Engineer: The target is a DUF2007 domain-containing protein from Sutterellaceae.

Target sequence: MFSKKDTTRKLGTWPDPVTADIAAGTLKASGIDCEVRNTLLWSAAGELPPDICAPEIWLTDARDMARARAILKEIAENAEAPAWVCPNCGETIEAQFGQCWKCASVKPAKP

Starting binder sequence: SRFLRLISELFRSLHEKIEKSGLSEKDKARLNFEALSKLYRFFGAKSDEQRVKIADRIAEIDPALQDPVADFKAKIAQ

In silico complex, binder last:
């Protein structure tokens, strides 16, 4: 009797290949090994793919599931938060950052 | 820095795929605009003003993206 071998694990599906590539690239930048399946469709489909062909992200290591979900959840939450203005250099910084990317000043504790 | 660099790297990857696609120049232009729009939405840049500022920073970071960024800005200004 064989156990199923360790394989990639499906993280989820995305509404379009562009959004899937963005999410996967973000995970890779955070050190999570993953791939997008069905992204090749958008080179052929200047048109939207059907729902049954929705692109998927697959994790190489299922142990990254919780971390991958947490990263994407934090990005979604920060997408609803307002950008902040660096008090030192005046740069507009997205809520995802706790420090100004231009001058490294720390985000103010109060909004 | 890291956030802007991430957006620039993601857009560069998408832009390269679009330019290699064999699609018409009109379809490539549309898809480049959609790719930037989706990047902005994904990362919470919702206003046209914010999107233009981020587009300018992308073009500063990666000169290879100057043309698609300029096209994006022109389309928003219409």
């Amino acid at each position: 009797m064989f156990s199923k071998k360790d394989t990639t694990r499906k993280l989820g599906t995305w509404p379009d290949p562009v959004t899937a590539d963005i999410a996967a690239g973000t995970l890779k930048a955070s050190g999570i090994d993953c791939e997008v399946r069905n992204t090749l469709l958008w080179s052929a489909a200047g048109e939207l793919p059907p729902d049954i062909c929705a692109p998927e992200i697959w994790l190489t290591d299922a142990r990254d599931m919780a971390r991958a979900r947490a990263i994407l959840k934090e990005i979604a939450e920060n997408a609803e938060a307002p950008a902040w203005v660096c008090p030192n250099c005046g740069e507009t910084i997205e809520a995802q950052f706790g420090q100004c990317w231009k001058c490294a000043s720390v985000k103010p504790a109060k909004p | 820095s890291r956030f802007l660099r991430l957006i620039s790297e993601l857009f560069r990857s998408l832009h390269e795929k679009i330019e290699k696609s064999g699609l018409s120049e009109k379809d490539k232009a549309r898809l480049n605009f959609e790719a930037l729009s989706k990047l902005y939405r994904f990362f919470g840049a919702k206003s046209d003003e914010q999107r233009v500022k981020i587009a300018d920073r992308i073009a500063e970071i990666d000169p290879a993206l100057q043309d698609p960024v300029a096209d994006f800005k022109a389309k928003i200004a219409q």

Analyst: Every structure and binding outcome here is a computational prediction, not a measurement.

Engineer: I claim the F3R, K53Y variant binds better than the starting design. Agree or disagree?

Analyst: Disagree; it is predicted to bind worse. The binder's F3, in helix 1, lies against the target's Q96 and F97, whereas arginine only grazes N78 and Q96. Y53 in helix 3 reaches the target's W101 and the binder's F43 gains a backbone hydrogen bond to Q96, but its L4 loses W101. Giving up nonpolar packing on F97 may outweigh the gains.

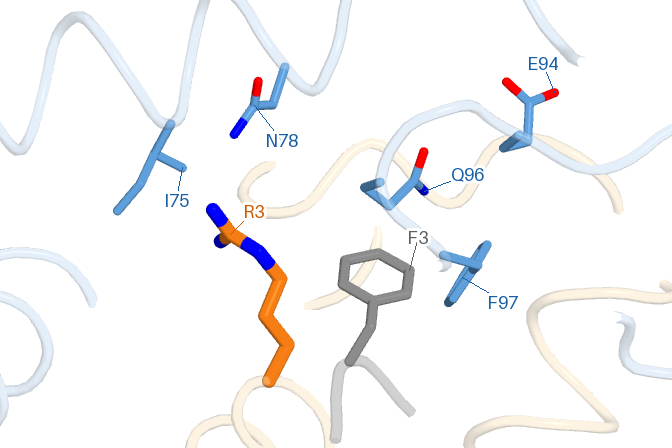
F3R near the target's Q96 and F97, with the old side chain gray, the new one orange and target residues blue. Dashes in these pictures mark polar contacts in a single prediction; some don't hold up in repeat predictions, and the text doesn't count them.

Engineer: Do L4A and K46I together weaken or strengthen binding?

Analyst: They weaken predicted binding greatly, leaving no reliable pose. Alanine shortens L4, which rests on the target's W101. Isoleucine cannot reproduce the loop residue K46's salt bridge to the target's E80 or its hydrogen bond to the A79 backbone. Either loss could matter.

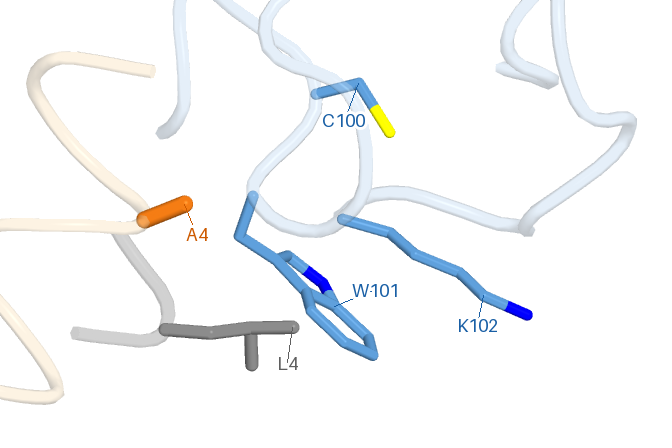
L4A beside the target's C100, W101 and K102.

Engineer: Does pairing L6M with F43Y make this a better binder?

Analyst: No, a far worse one in the prediction, with no clear docking. L6 in helix 1 only brushes the target's G25, T26 and A29, while F43 in helix 2 sits against its I75. A hydroxyl may be unwelcome beside that nonpolar side chain, though methionine could share the blame.

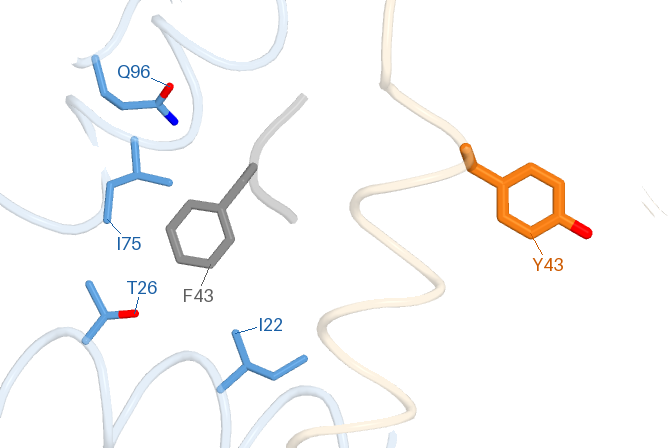
F43Y overlaid on the earlier pose, with the target's I22, T26, I75 and Q96.

Engineer: Suppose I say L10Y with R30E beats the running best. Do you agree?

Analyst: I disagree; predicted binding is much worse and the placement uncertain. L10 in helix 1 lies over the target's G25, where the helix backbone may leave little room for a ring. Glutamate also cannot donate the hydrogen bond that R30, in helix 2, gives the target's G46 backbone.

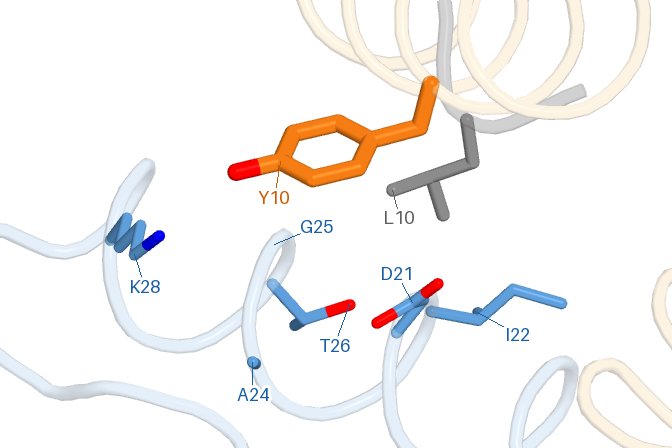
L10Y near the target's D21, I22, G25 and T26.

Engineer: Is binding weaker or stronger with S1A and F42Y?

Analyst: Much weaker, the prediction says, and no convincing complex forms. S1, at the binder's tip, has no lasting contact, but F42 in helix 2 nestles among the target's I22, A23 and I75. Burying a hydroxyl in that greasy patch is the likelier problem, though it is not tested alone.

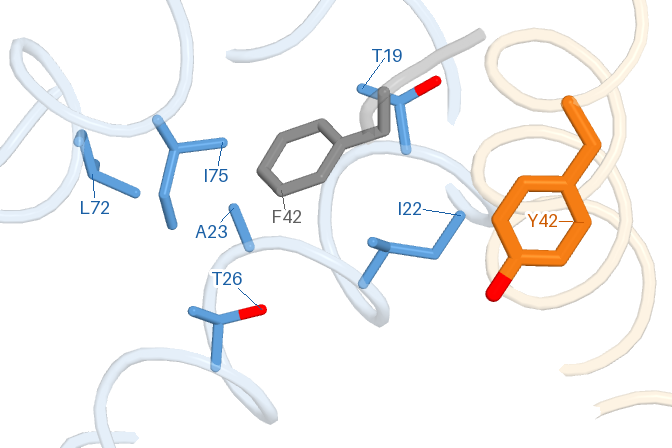
F42Y placed on the earlier pose, among the target's I22, A23 and I75.

Engineer: Do L10M and L39K improve the binder?

Analyst: No, it is predicted to be far worse, without a dependable pose. Methionine keeps position 10 nonpolar over the target's G25, but lysine puts a charge where L39, in helix 2, covers the target's I22. The cost of shielding that charge from water is a plausible cause.

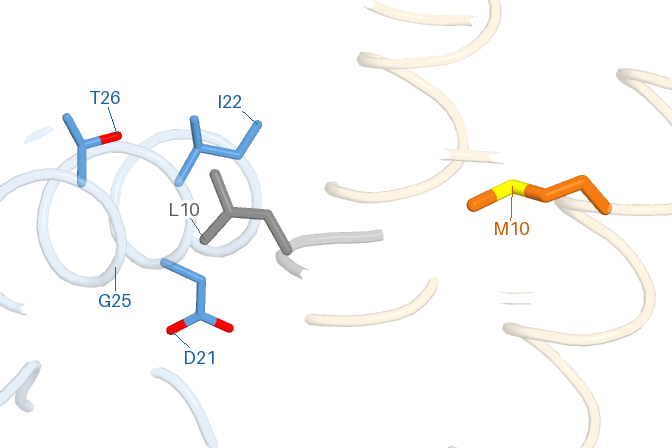
L10M overlaid on the earlier pose, near the target's I22 and G25.

Engineer: My claim is that F43A alone outdoes the running best. Agree?

Analyst: Disagree; expected binding drops sharply and the binder finds no definite position. Alanine removes the ring that meets the target's I75. With this mutation isolated, position 43 appears to need its bulk, whether for that contact or to support the binder's fold.

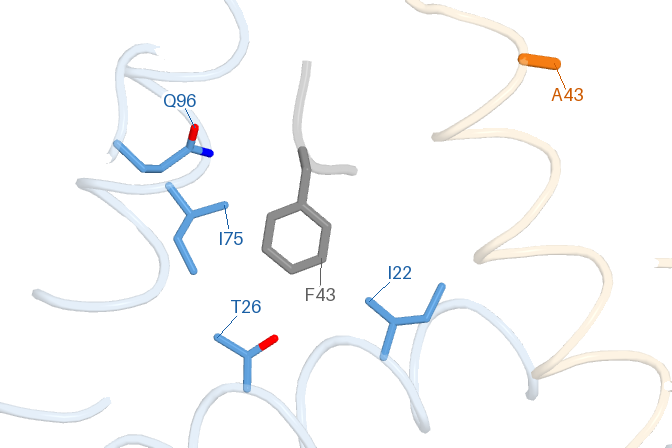
F43A on the earlier pose, facing the target's I75 and Q96.

Engineer: Do S21N and R57S weaken or strengthen binding?

Analyst: They weaken it heavily in the model, and the pose becomes unreliable. S21, in a binder loop, has no persistent target contact. R57 in helix 3 lies against the target's W101, and serine is probably too short to replace it. Neither mutation is isolated, so the cause stays open.

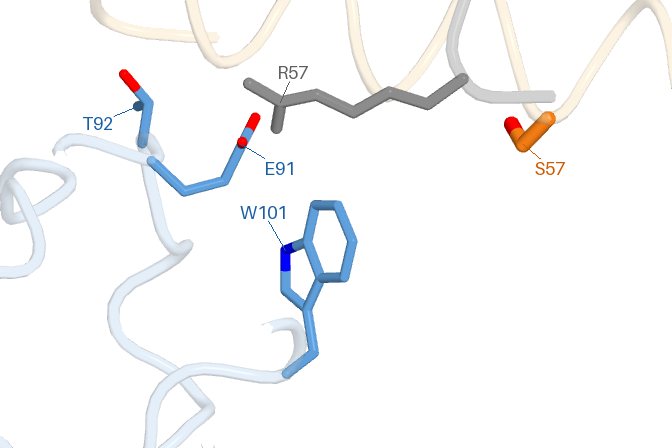
R57S superimposed on the earlier pose, beside the target's E91, T92 and W101.

Engineer: Do K46R and Q50S make a better binder?

Analyst: Yes, they are predicted to, and both enter the running best. R46 keeps the salt bridge to the target's E80 and shows a backbone hydrogen bond to E94 in place of the bond to A79. In helix 3, S50 gives up glutamine's hydrogen bond to E94 and only skims E94 and W101. The loop may seat better, but these exchanges do not clearly explain the gain.

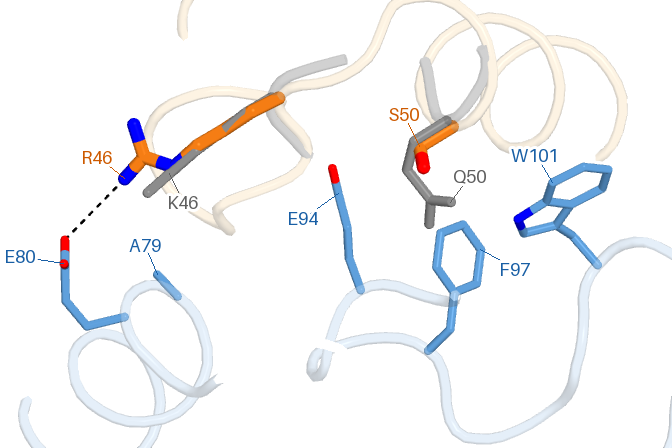
K46R and Q50S near the target's A79, E80, E94 and W101, with the old binder laid onto the new pose.

Engineer: I propose that K17F with A45H binds better than the running best. Agree or disagree?

Analyst: Disagree; it is modelled as far worse, with no trustworthy pose. K17 in helix 1 pairs with the target's D21 and leans on W42, and phenylalanine cannot supply its charge. Histidine also enlarges the loop residue A45, which just brushes the target's E94. The missing salt bridge is a reasonable suspect.

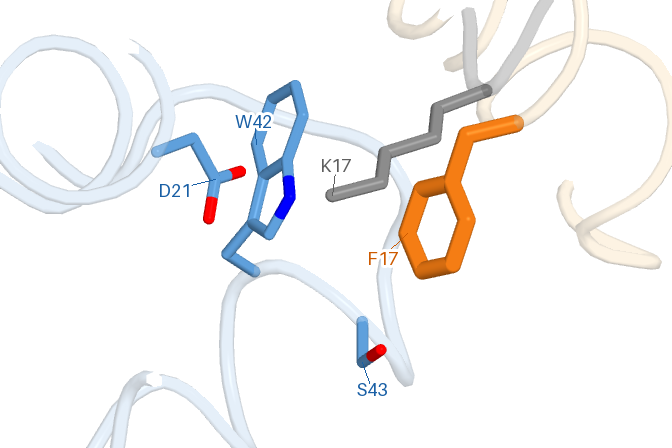
K17F overlaid on the earlier pose, beside the target's D21, W42 and S43.

Engineer: Does L14V weaken or strengthen binding?

Analyst: It weakens predicted binding. From helix 1, L14 spans the target's V18, D21, I22 and W42, while valine keeps only D21. Being nonpolar is apparently not enough here; the side chain also needs leucine's reach.

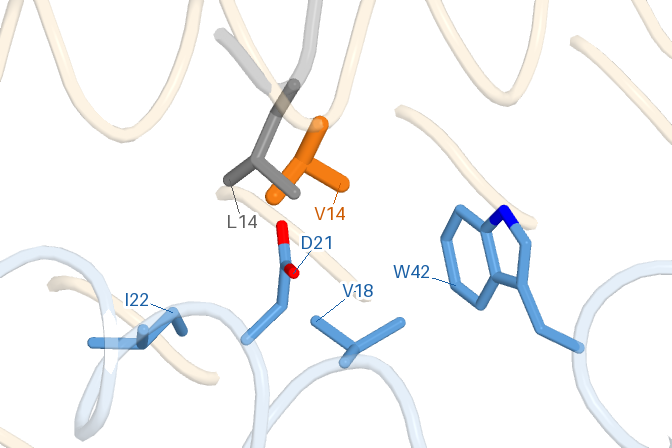
L14V with the target's V18, D21, I22 and W42.

Engineer: Does L14P make this a better binder?

Analyst: No, a much worse one by prediction. Of leucine's partners, proline retains only the target's W42. The binder's S13 gains a hydrogen bond to D21, but its F43 comes off I75. Proline lacks the backbone NH that a helix needs, so distortion of helix 1 may spread across the interface.

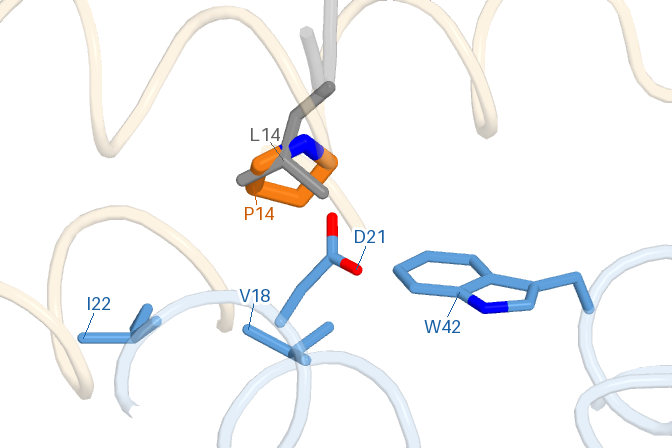
L14P with the target's V18, D21, I22 and W42.

Engineer: The claim now is that L31E binds better than the running best. Do you agree?

Analyst: Agreed, predicted binding improves, and E31 is carried forward. L31 in helix 2 hardly reaches the target's G46. Glutamate both lies against W42 and hydrogen bonds to it. Tryptophan offers a flat ring and an NH donor, which likely suits a side chain with a short carbon stem and an accepting tip.

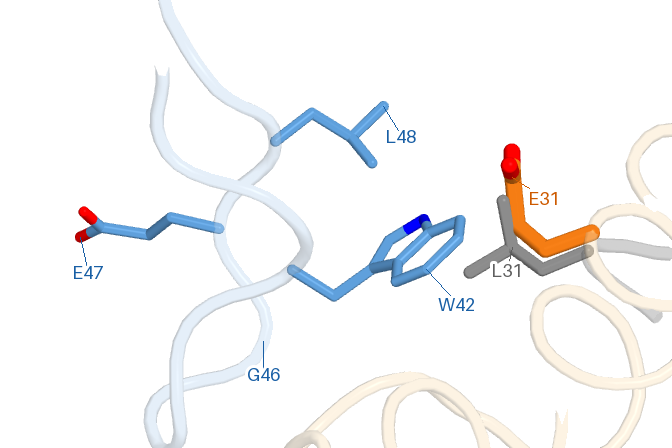
L31E near the target's W42, G46, E47 and L48.

Engineer: Do F42I and S47Y weaken or strengthen binding?

Analyst: They weaken it severely in the prediction, which yields no credible pose. Isoleucine is nonpolar, but may not fill the space F42 occupies among the target's I22, A23 and I75. Tyrosine also adds bulk at the loop residue S47, which only grazes the target's E94, so the blame cannot be assigned.

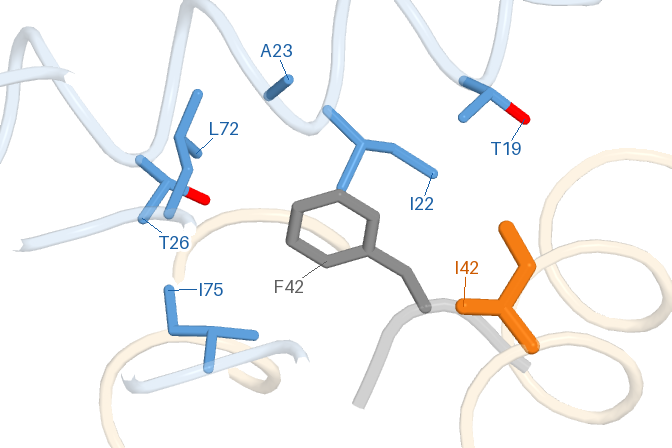
F42I placed on the earlier pose, among the target's I22, A23 and I75.

Engineer: Is the binder better with K17R and R46K?

Analyst: No, it is predicted to be about the same, so the running best stands. R17 preserves lysine's contacts with the target's D21 and W42. K46 keeps the E80 salt bridge but lacks the hydrogen bonds R46 makes to A79 and E94 in the running best. Positive charge seems more important at these positions than which residue carries it.

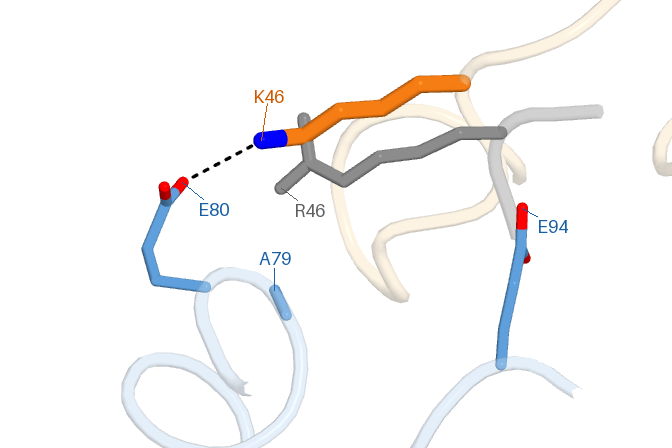
R46K beside the target's A79, E80 and E94.

Engineer: I claim F3M with L4M surpasses the running best. Agree or disagree?

Analyst: Agree, computed binding is better, and both mutations stay. M3 keeps phenylalanine's contacts with the target's Q96 and F97. M4 settles onto F97, which L4 now only brushes, and the binder's I7 joins it there. Flexible methionines may let helix 1 fit around that ring, though the credit belongs to the pair.

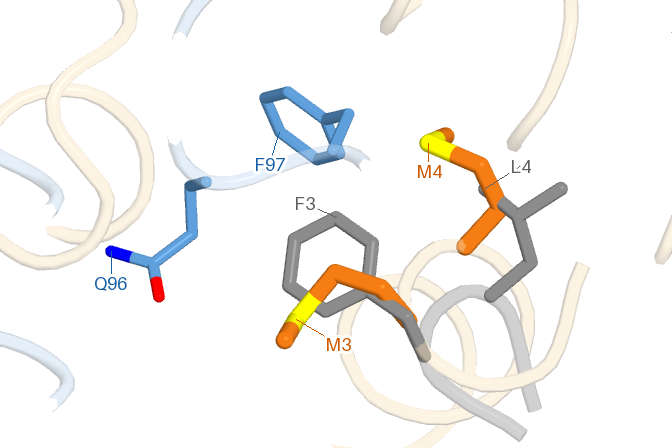
F3M and L4M against the target's Q96 and F97.

Engineer: Do L14H and S50L weaken or strengthen binding?

Analyst: They weaken expected binding by a large margin. H14 still meets the target's V18 and D21 but loses I22, which the binder's L10 picks up. In the running best, S50 hydrogen bonds to the target's E94 and rests on W101; leucine holds neither. The binder's F43 also leaves Q96. A polar ring in a nonpolar site and a lost hydroxyl could both contribute.

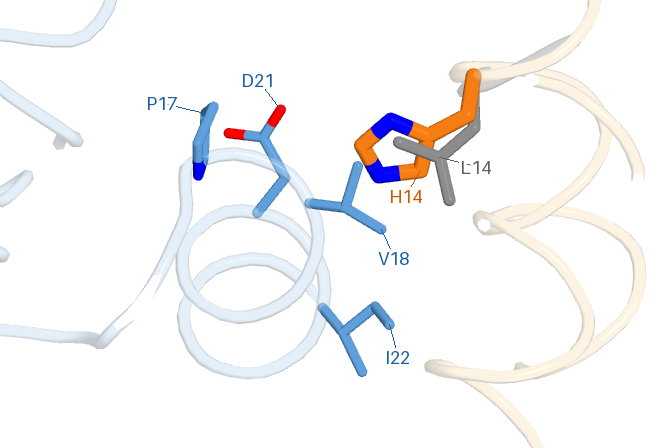
L14H near the target's V18, D21 and I22, with the old binder laid onto the new pose.

Engineer: Do R30D and A45I make this a better binder?

Analyst: Yes, according to the prediction, and both are kept. Position 30 has no stable target contact just before or after the change. I45 lies against the target's E94 and F97, where alanine only skimmed E94. The binder's M4 also gains W101, and its E49 no longer sits near the like-charged target E91. Added packing is the more visible explanation, though D30 may help indirectly.

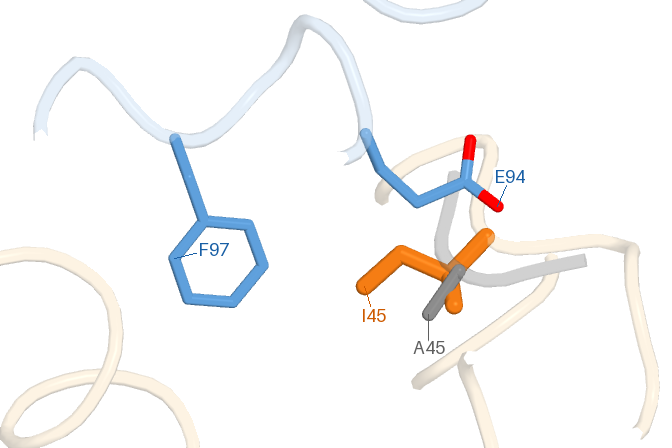
A45I beside the target's E94 and F97.

Engineer: Which design is best overall?

Analyst: That variant, carrying F3M, L4M, R30D, L31E, A45I, K46R and Q50S. It is predicted to bind far better than the start, with a confidently modelled interface.

Final sequence: SRMMRLISELFRSLHEKIEKSGLSEKDKADENFEALSKLYRFFGIRSDESRVKIADRIAEIDPALQDPVADFKAKIAQ

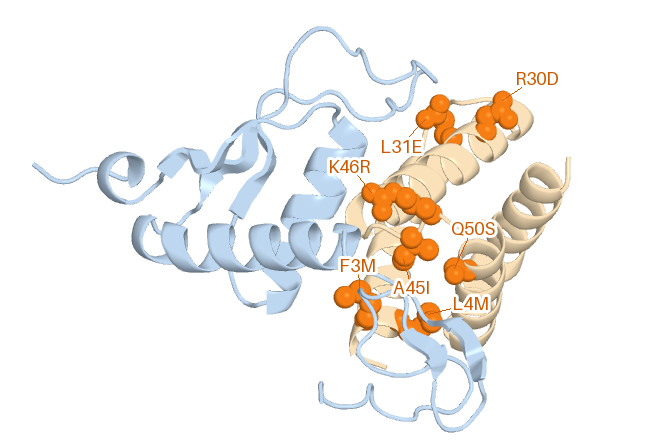
The final complex, with the target pale blue, the binder pale orange and side chains that differ from the start as orange spheres.

Engineer: What does this target want from a binder?

Analyst: The predictions favor nonpolar coverage of two areas. Against the target's helical patch of V18, I22, A23, G25 and I75, they favor binder leucines at 10, 14 and 39 and phenylalanines at 42 and 43, with the clearest evidence at 14 and 43. Around the target's F97 and W101, they favor methionines at 3 and 4 and isoleucine at 45, supported by the binder's I7 and I54.

Among polar contacts, they favor positive side chains at binder positions 17 and 46, facing the target's D21 and E80, glutamate at 31 for W42, and serine at 50 near E94. The best design also pairs its K38 with the target's D16 and its K53 with E91.

They disfavor shrinking 14 or 43 and putting proline at 14. On the less certain evidence of paired mutations, they also argue against charge at 3 or 39, tyrosine at 10, 42 or 43, isoleucine at 42, and removing the positive charge at 17 or 46.